# Designing a minibinder against a YbhB/YbcL family protein

Target sequence: MLVKQIFSVWAASSLVLLAVPGTTVAAQVAELTVSSSAFADGEAIPLRNSAYGDNLSPELSWSGAPEGTEAFTLVLTDSDVPMPNGFVHWVIYNIPGTATGLPENIPSDTPVLTGSAAIAGTTQGVMGMRNPGYFGPRPPAGAGVHHYVFSLYALDTDLELAAGLAREAVMLAIEGHIIGEGQVTGIFESER

Starting binder sequence: MSREDREVERYIREWFREILEFVRETYAGESPEELAEFEEGVRENEEEYLREFYRIVRRRARRR

Folding the sequences together gives this model.
Amino acid sequence: MLVKQIFSVWAASSLVLLAVPGTTVAAQVAELTVSSSAFADGEAIPLRNSAYGDNLSPELSWSGAPEGTEAFTLVLTDSDVPMPNGFVHWVIYNIPGTATGLPENIPSDTPVLTGSAAIAGTTQGVMGMRNPGYFGPRPPAGAGVHHYVFSLYALDTDLELAAGLAREAVMLAIEGHIIGEGQVTGIFESER
Amino acid sequence: MSREDREVERYIREWFREILEFVRETYAGESPEELAEFEEGVRENEEEYLREFYRIVRRRARRR
């Protein structure tokens, strides 16, 4: 796929003149930088951010969203569960395109955030409890080290999706609208 | 279903057992009716995960 390799050239002046009629231009998906003040990429998620502890969603920060970003979606997945799409721990979407992060402790039973202007309208889906929100790491004893991937998607449109959607419905809806993506990974192992 | 498939099925059920325990700890102060609603949500999500797992297993069996 010759054109895929040009994807990251947006930072260098791209020469569109290389495209000929009938040539498919690869989708341009910017690389987002995602971080947390709670843990470094590849490092342990603190007990306070786990479901064995206080179940507080970690603080997240991001940068690199391309021009035209109207919204973000974030999905937290345990990638070590033997399912193609992992195990879903958090689905949060309709995040304003001007946002650069999420504070610690997004309220778990709040389907739509109304308090903070920077993230007002941010919407939460469900993972396996009646209430929407964050469910932190809680691997069974003996399960070993698990990897928790916070996947962030920048979107070219504000879809205004309804609250309470599952990951599959959200991912289907944003398909074709993704213009940036990035992730940060934490690890956790049950001490029980 | 293979031995490996049974192990994955058990793993999925253990994951949902941990979620159920979390729900019971977190919402212990709610009414029995509210707690039952939370627990039912967990069981419904477990059924969804198991349904997808069985779909994968059936797909592999057709290739044999």
């Amino acid at each position: 796929m010759l054109v895929k390799q040009i994807f990251s050239v947006w930072a260098a002046s791209s020469l569109v003149l290389l495209a000929v009629p009938g040539t498919t231009v690869a989708a341009q998906v910017a690389e987002l930088t995602v971080s947390s003040s709670a843990f470094a990429d590849g490092e342990a998620i603190p007990l306070r951010n786990s479901a064995y502890g206080d179940n507080l969603s970690p603080e997240l920060s991001w940068s690199g969203a391309p021009e035209g970003t109207e919204a973000f979606t974030l999905v937290l997945t345990d990638s070590d569960v033997p399912m193609p799409n992992g195990f879903v721990h958090w689905v949060i979407y309709n995040i304003p395109g001007t946002a650069t992060g999420l504070p610690e402790n997004i309220p778990s039973d709040t389907p739509v955030l109304t308090g903070s202007a920077a993230i007002a309208g941010t919407t939460q889906g469900v993972m396996g409890m009646r209430n929407p929100g964050y469910f932190g790491p809680r691997p069974p004893a003996g399960a070993g080290v698990h990897h928790y991937v916070f996947s962030l998607y920048a979107l070219d449109t504000d879809l205004e999706l309804a609250a309470g959607l599952a990951r599959e419905a959200v991912m289907l809806a944003i398909e074709g609208h993704i213009i940036g993506e990035g992730q940060v990974t934490g690890i956790f192992e049950s001490e029980r | 279903m293979s031995r490996e498939d049974r192990e994955v099925e058990r793993y999925i059920r253990e994951w949902f057992r941990e979620i159920l325990e979390f729900v019971r700890e977190t919402y212990a102060g709610e009414s029995p009716e509210e707690l039952a609603e939370f627990e039912e949500g967990v069981r419904e999500n477990e059924e969804e995960y198991l349904r997808e797992f069985y779909r994968i297993v059936r797909r592999r069996a057709r290739r044999r």

The target is a YbhB/YbcL family Raf kinase inhibitor-like protein from a Gemmatimonadota bacterium. The site is mostly loops, including the target's Val81 to Pro84 and Met127 to Pro140, with Phe87 and His146 on strands. The 64-residue binder meets it with two helices.

Every structure and every effect on binding here comes from computation, not experiment. Mutations are always in the binder, and the residues they contact belong to the target. Each variant is built on the running best, initially the starting design, and compared with it.

1. Is predicted binding enhanced by changing isoleucine 19 to serine and glutamate 44 to serine? Ile19, in helix 1, packs against the target's Phe87 and Phe135, while Glu44, in helix 2, has no steady partner. No, it is greatly diminished. The variant has no reliable bound position. Small, polar serine probably suits the aromatic patch poorly, though the two mutations cannot be separated.

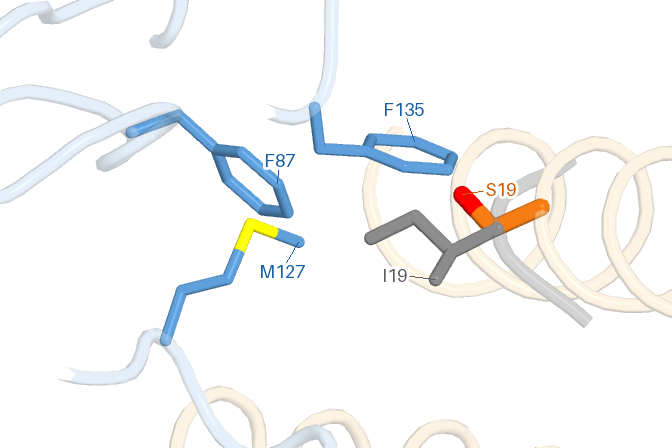
Isoleucine 19 to serine near the target's Phe87, Met127 and Phe135, with the old side chain gray, the new one orange and target residues blue. Throughout, dashed lines are the polar contacts of just the one model drawn; the text goes by what most predictions agree on, which may be fewer bonds.

2. Does predicted binding get worse or better with phenylalanine 22 to leucine and glutamate 52 to aspartate? In helix 1, Phe22 rests against the target's Ala51, Asn55, Met129, Phe135 and Arg138; in helix 2, Glu52 touches Met83. Worse, most likely. The binder cannot be placed with confidence. Both replacements are smaller, so either might leave a gap.

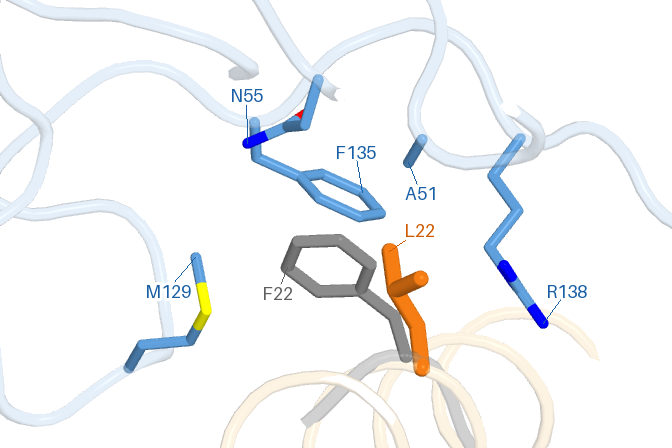
Phenylalanine 22 to leucine, overlaid on the earlier pose, with the target's Ala51, Asn55, Met129, Phe135 and Arg138.

3. Is the binder expected to bind better with valine 8 to isoleucine and isoleucine 12 to leucine? Both lie in helix 1, where Val8 meets the target's Pro82 and Ile12 only grazes Met83. Yes, better. Ile8 keeps Pro82, Leu12 settles against Met83, and the binder's Tyr11 gains Pro140. Together the mutations seem to fit this nonpolar loop more closely, and both are carried forward.

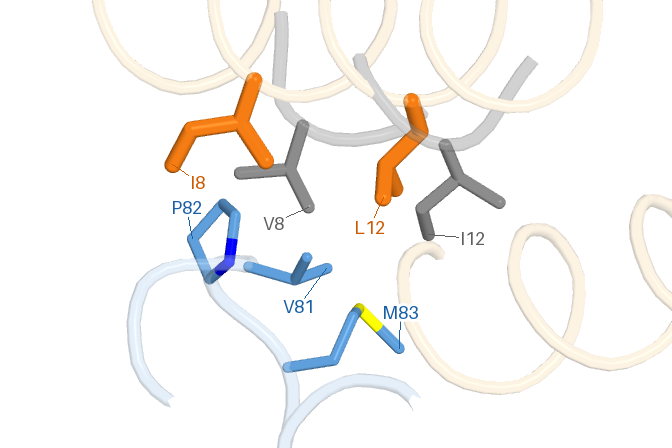
Valine 8 to isoleucine and isoleucine 12 to leucine beside the target's Val81, Pro82 and Met83.

4. Leu12 lies against the target's Met83, and Ile19 against Phe87, Met129 and Phe135. Is it true that leucine 12 to methionine with isoleucine 19 to leucine would impair modelled recognition? True, it would. Met12 adds Phe87, but Leu19 retains only Phe135. The binder's Trp15 also loses Val81, although its Phe38 and Val42 gain backbone hydrogen bonds to Asn131. The lost packing may outweigh these gains.

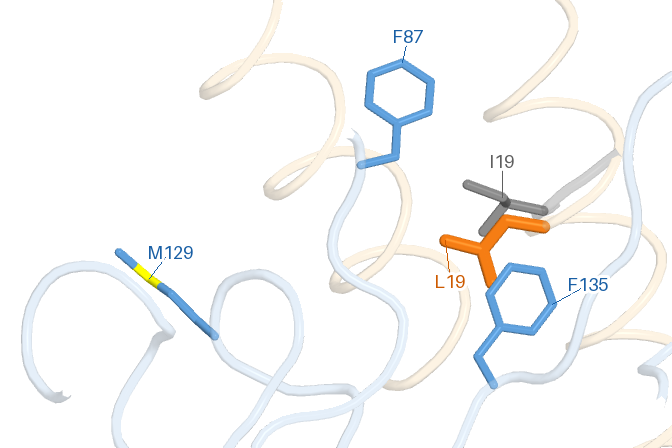
Isoleucine 19 to leucine with the target's Phe87, Met129 and Phe135.

5. How is a variant with glutamate 44 to aspartate and glutamate 52 to tyrosine predicted to fare? In the running best, Glu44 forms a salt bridge with the target's Arg130, and Glu52 touches Met83. It fares far worse. No dependable complex emerges. Aspartate may be too short for the bridge, or tyrosine too bulky beside Met83.

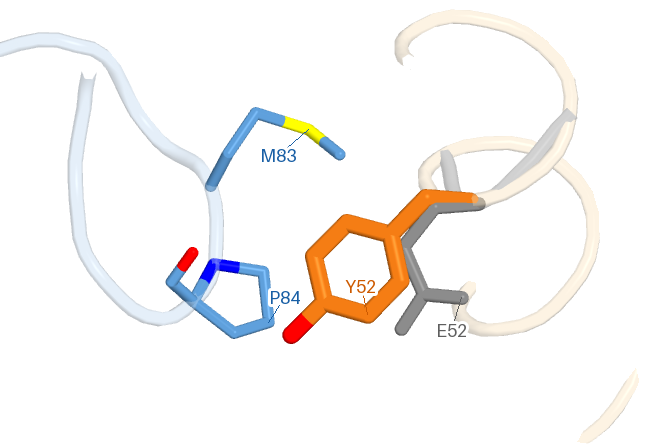
Glutamate 52 to tyrosine, overlaid on the earlier pose, near the target's Met83 and Pro84.

6. Is computed binding enhanced by tyrosine 11 to serine and glutamate 21 to aspartate, both in helix 1? Tyr11 contacts the target's Pro82, Pro140, Ala143 and His146, hydrogen bonding to the last, and Glu21 pairs with Arg138. No, it is diminished. Ser11 has no lasting contact, and Asp21 hardly reaches Arg138. Both side chains appear too short.

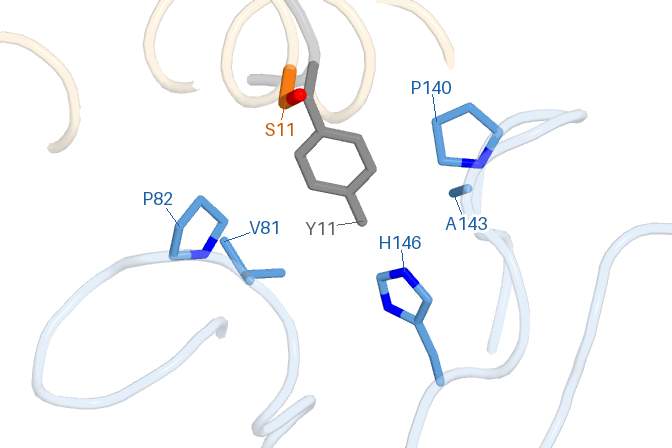
Tyrosine 11 to serine with the target's Val81, Pro82, Pro140, Ala143 and His146.

7. Does predicted binding get worse or better with glutamate 18 to tryptophan? Glu18, in helix 1, lies against the target's Arg138 and Pro140, makes a salt bridge and a backbone hydrogen bond with Arg138, and hydrogen bonds to the target's Tyr52. Much worse, most likely. The binder's placement becomes uncertain. A large neutral ring cannot pair with arginine's charge and probably crowds this polar spot.

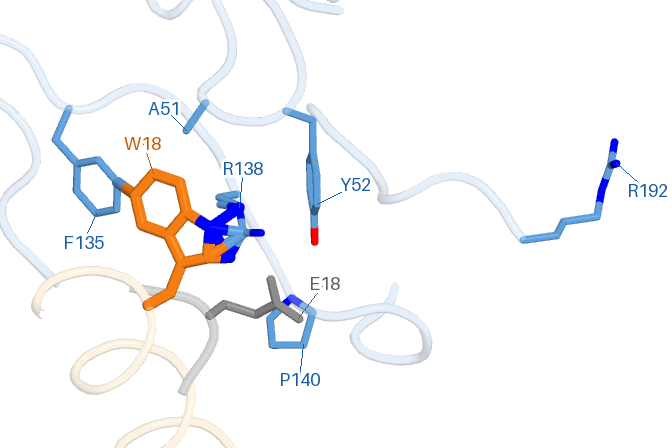
Glutamate 18 to tryptophan among the target's Ala51, Tyr52, Phe135, Arg138, Pro140 and Arg192.

8. Is the binder expected to bind better with leucine 12 to valine and phenylalanine 53 to tyrosine? Leu12 and Phe53, on different helices, both press on the target's Met83. No, worse. Val12 keeps that contact, but Tyr53 merely brushes Pro82, and the binder's Glu52 also loses Met83. Looser packing around the methionine is a plausible cause, despite a new backbone hydrogen bond between the binder's Phe38 and the target's Asn131.

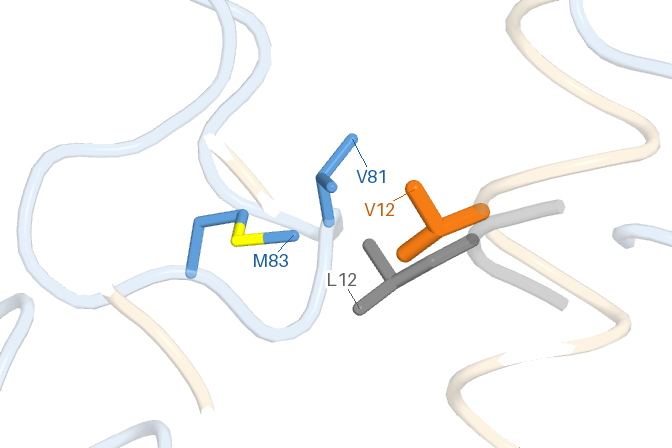
Leucine 12 to valine beside the target's Val81 and Met83.

9. Gly41, in helix 2, makes only faint contact with the target's Gly128 and Arg130. Is it true that glycine 41 to tyrosine would impair modelled recognition? True, and severely. No convincing bound arrangement remains. The helix probably passes too close to this loop to accommodate a ring.

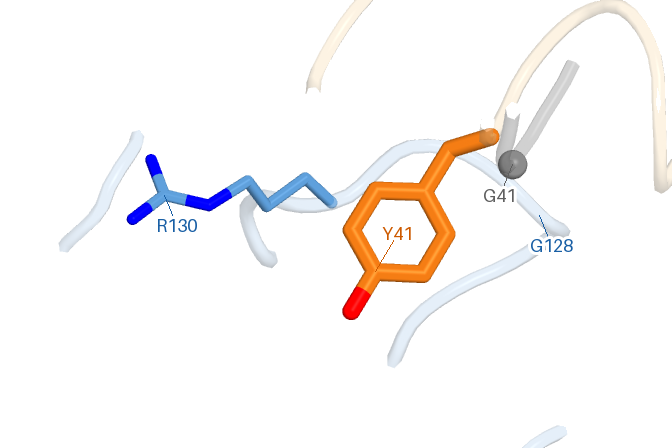
Glycine 41 to tyrosine near the target's Gly128 and Arg130.

10. How is a variant with glutamate 18 to glutamine and glutamate 44 to glutamine predicted to fare? Glu18 and Glu44 form salt bridges with the target's Arg138 and Arg130, respectively. It fares worse. Gln18 still hydrogen bonds to the target's Tyr52 and Arg138 and touches Pro140, while Gln44 lies against Met129. Both salt bridges are gone with little change in size, suggesting that charge matters at one or both positions.

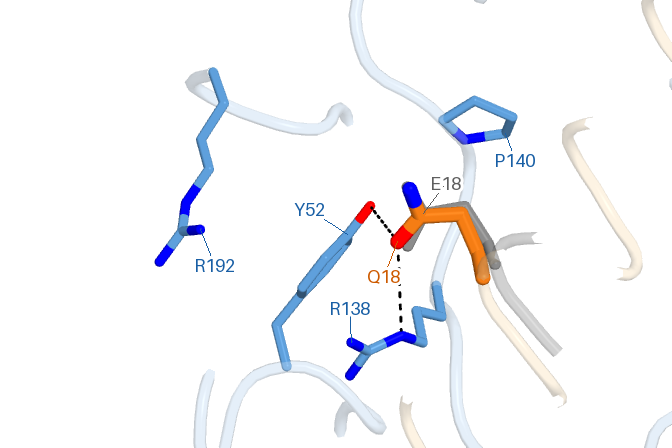
Glutamate 18 to glutamine with the target's Tyr52, Arg138, Pro140 and Arg192.

11. Is computed binding enhanced by phenylalanine 38 to threonine? Phe38, in helix 2, leans on the target's Asn131. No, it is essentially unaltered, and the running best stays. Thr38 scarcely meets Asn131, and the binder's Tyr49 loses a hydrogen bond to the backbone of Gly86. The ring apparently contributes little.

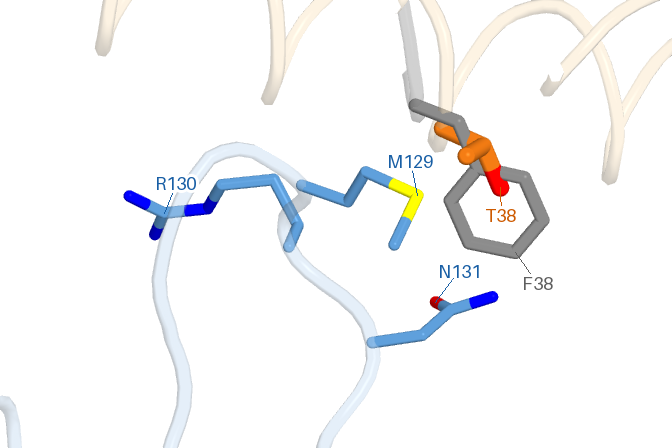
Phenylalanine 38 to threonine near the target's Met129, Arg130 and Asn131.

12. Does predicted binding get worse or better with tryptophan 15 to histidine? Trp15, in helix 1, contacts the target's Val81, Phe87, Pro139, Pro140 and His146. Better, most likely, and the mutation is kept. His15 touches only Phe87, and the binder's Tyr11 loses its hydrogen bond to His146, so the contacts do not explain the gain. Perhaps a smaller, more polar ring is easier to accommodate.

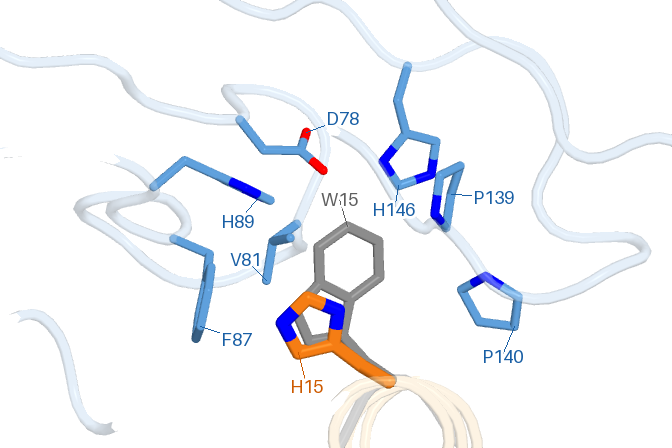
Tryptophan 15 to histidine among the target's Asp78, Val81, Phe87, His89, Pro139, Pro140 and His146.

13. Is the binder expected to bind better with tyrosine 11 to isoleucine and glutamate 18 to tyrosine? Tyr11 spans the target's Val81, Pro82, Pro140, Ala143 and His146, while Glu18 engages Arg138 and Pro140. No, far worse. The binder finds no well-defined position. Losing the broad ring at 11, again trading the charge at 18 for bulk, or both could be responsible.

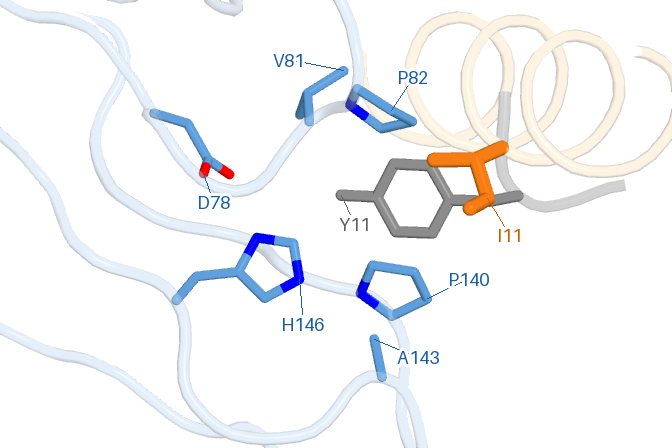
Tyrosine 11 to isoleucine with the target's Asp78, Val81, Pro82, Pro140, Ala143 and His146.

14. In helix 2, Phe38 touches the target's Asn131, and Tyr54 has no steady target contact. Is it true that phenylalanine 38 to leucine with tyrosine 54 to aspartate would impair modelled recognition? Not true; recognition would improve, and both mutations join the running best. Leu38 still meets Asn131, and Asp54 has no steady partner either. The contacts reveal neither the reason nor which mutation helps.

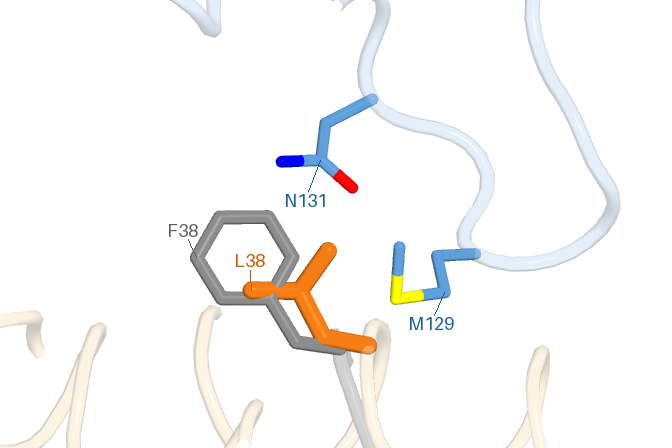
Phenylalanine 38 to leucine beside the target's Met129 and Asn131.

15. How is a variant with phenylalanine 22 to leucine and glutamate 37 to valine predicted to fare? Phe22 now sits against the target's Ala51, Asn55, Phe135 and Arg138, and Glu37, in helix 2, lightly touches Arg130. It fares far worse. The modelled complex is unreliable. Suspicion falls on Leu22, shared with variant 2, but valine also removes a charge near Arg130.

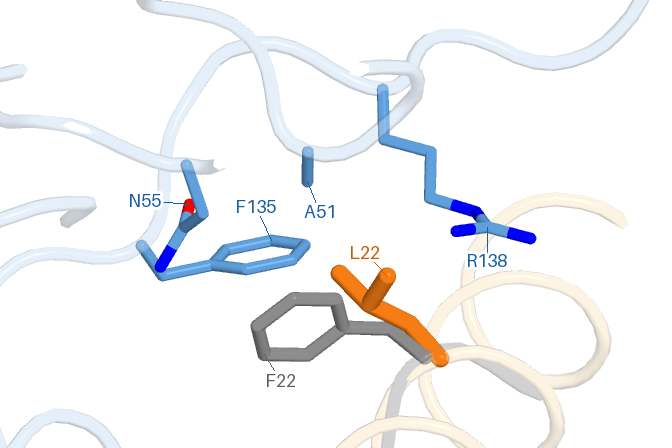
Phenylalanine 22 to leucine, superimposed on the earlier pose, with the target's Ala51, Asn55, Phe135 and Arg138.

16. Is computed binding enhanced by phenylalanine 22 to leucine alone, at the same spot against the target's Ala51, Asn55, Phe135 and Arg138? No, it is greatly diminished. The binder again lacks a trustworthy placement, so this mutation is sufficient to do the damage. Leucine is hydrophobic too, which suggests that the size and flat shape of the ring are what count.

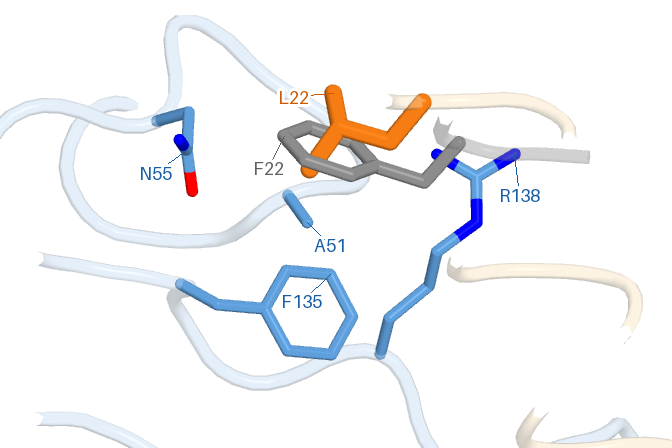
Phenylalanine 22 to leucine among the target's Ala51, Asn55, Phe135 and Arg138.

17. Does predicted binding get worse or better with phenylalanine 16 to tyrosine and valine 42 to lysine? Phe16, in helix 1, packs against the target's Phe87, and Val42, in helix 2, against Met129. Much worse, most likely. How the variant would sit is unclear. Both mutations bring polar groups to nonpolar contacts, and lysine may also be repelled by the target's Arg130.

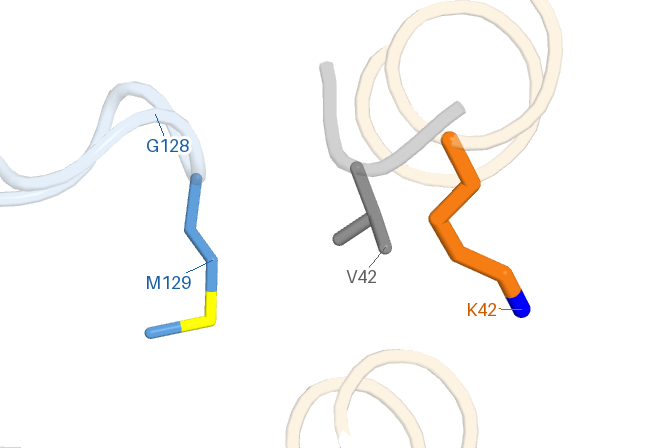
Valine 42 to lysine, overlaid on the earlier pose, near the target's Gly128 and Met129.

18. Is the binder expected to bind better with valine 23 to threonine and arginine 59 to valine? Val23, in helix 1, touches the target's Met129, while Arg59, in helix 2, has no steady partner. Yes, better, and both mutations are kept. Neither new residue holds a target contact. Elsewhere, the binder's Leu38 and Val42 gain backbone hydrogen bonds to Asn131 and its Glu40 meets Arg130. Meanwhile Ile19 loses Met129, Tyr27 loses a hydrogen bond to Asn131, and Leu38 stops packing there. The benefit may be indirect, through a shift of helix 2 along this loop.

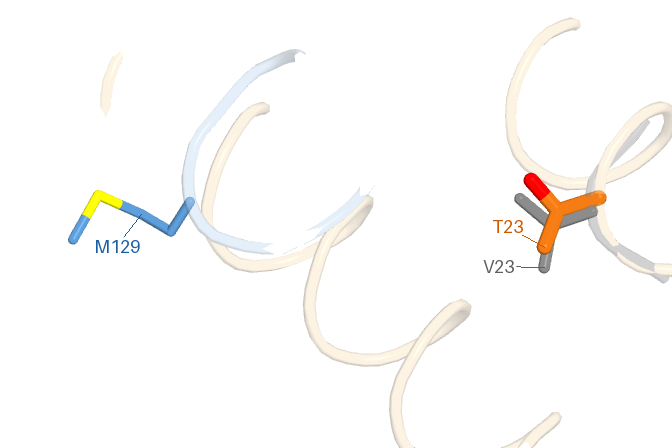
Valine 23 to threonine beside the target's Met129.

Variant 18 is the best design overall, with a confidently modelled interface and predicted binding far better than at the start. It carries Ile8, Leu12, His15, Thr23, Leu38, Asp54 and Val59.

Final binder sequence: MSREDREIERYLREHFREILEFTRETYAGESPEELAELEEGVRENEEEYLREFDRIVRVRARRR

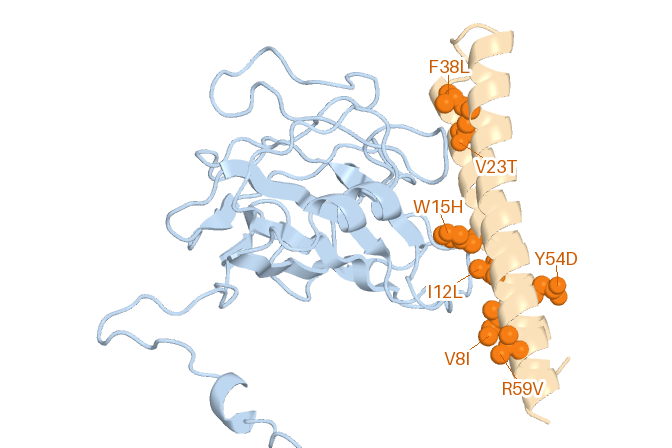
The final complex, with the target pale blue, the binder pale orange and side chains that differ from the start as orange spheres.

The predictions favor a binder with nonpolar packing flanked by acidic side chains. The binder's Phe22 belongs against the target's Phe135 and Arg138, Ile19 against Phe87 and Phe135, and Tyr11 between Pro82, Pro140 and His146. Its Phe16 and Tyr49 also cover Phe87, while Ile8, Leu12, Phe53 and Ile56 line the target's Pro82 to Pro84. Glutamates at binder positions 18, 21 and 25 pair with the target's Arg138, and those at 37, 40 and 44 with Arg130. Histidine is preferred to tryptophan at 15, and position 38 needs no ring.

The clearest things to avoid, each tested alone, are leucine at 22, tryptophan at 18 and tyrosine in place of glycine at 41. Paired mutations argue more tentatively against shortening or neutralizing the interface glutamates, replacing Tyr11 or Ile19, and adding polar groups at 16, 42 or 53.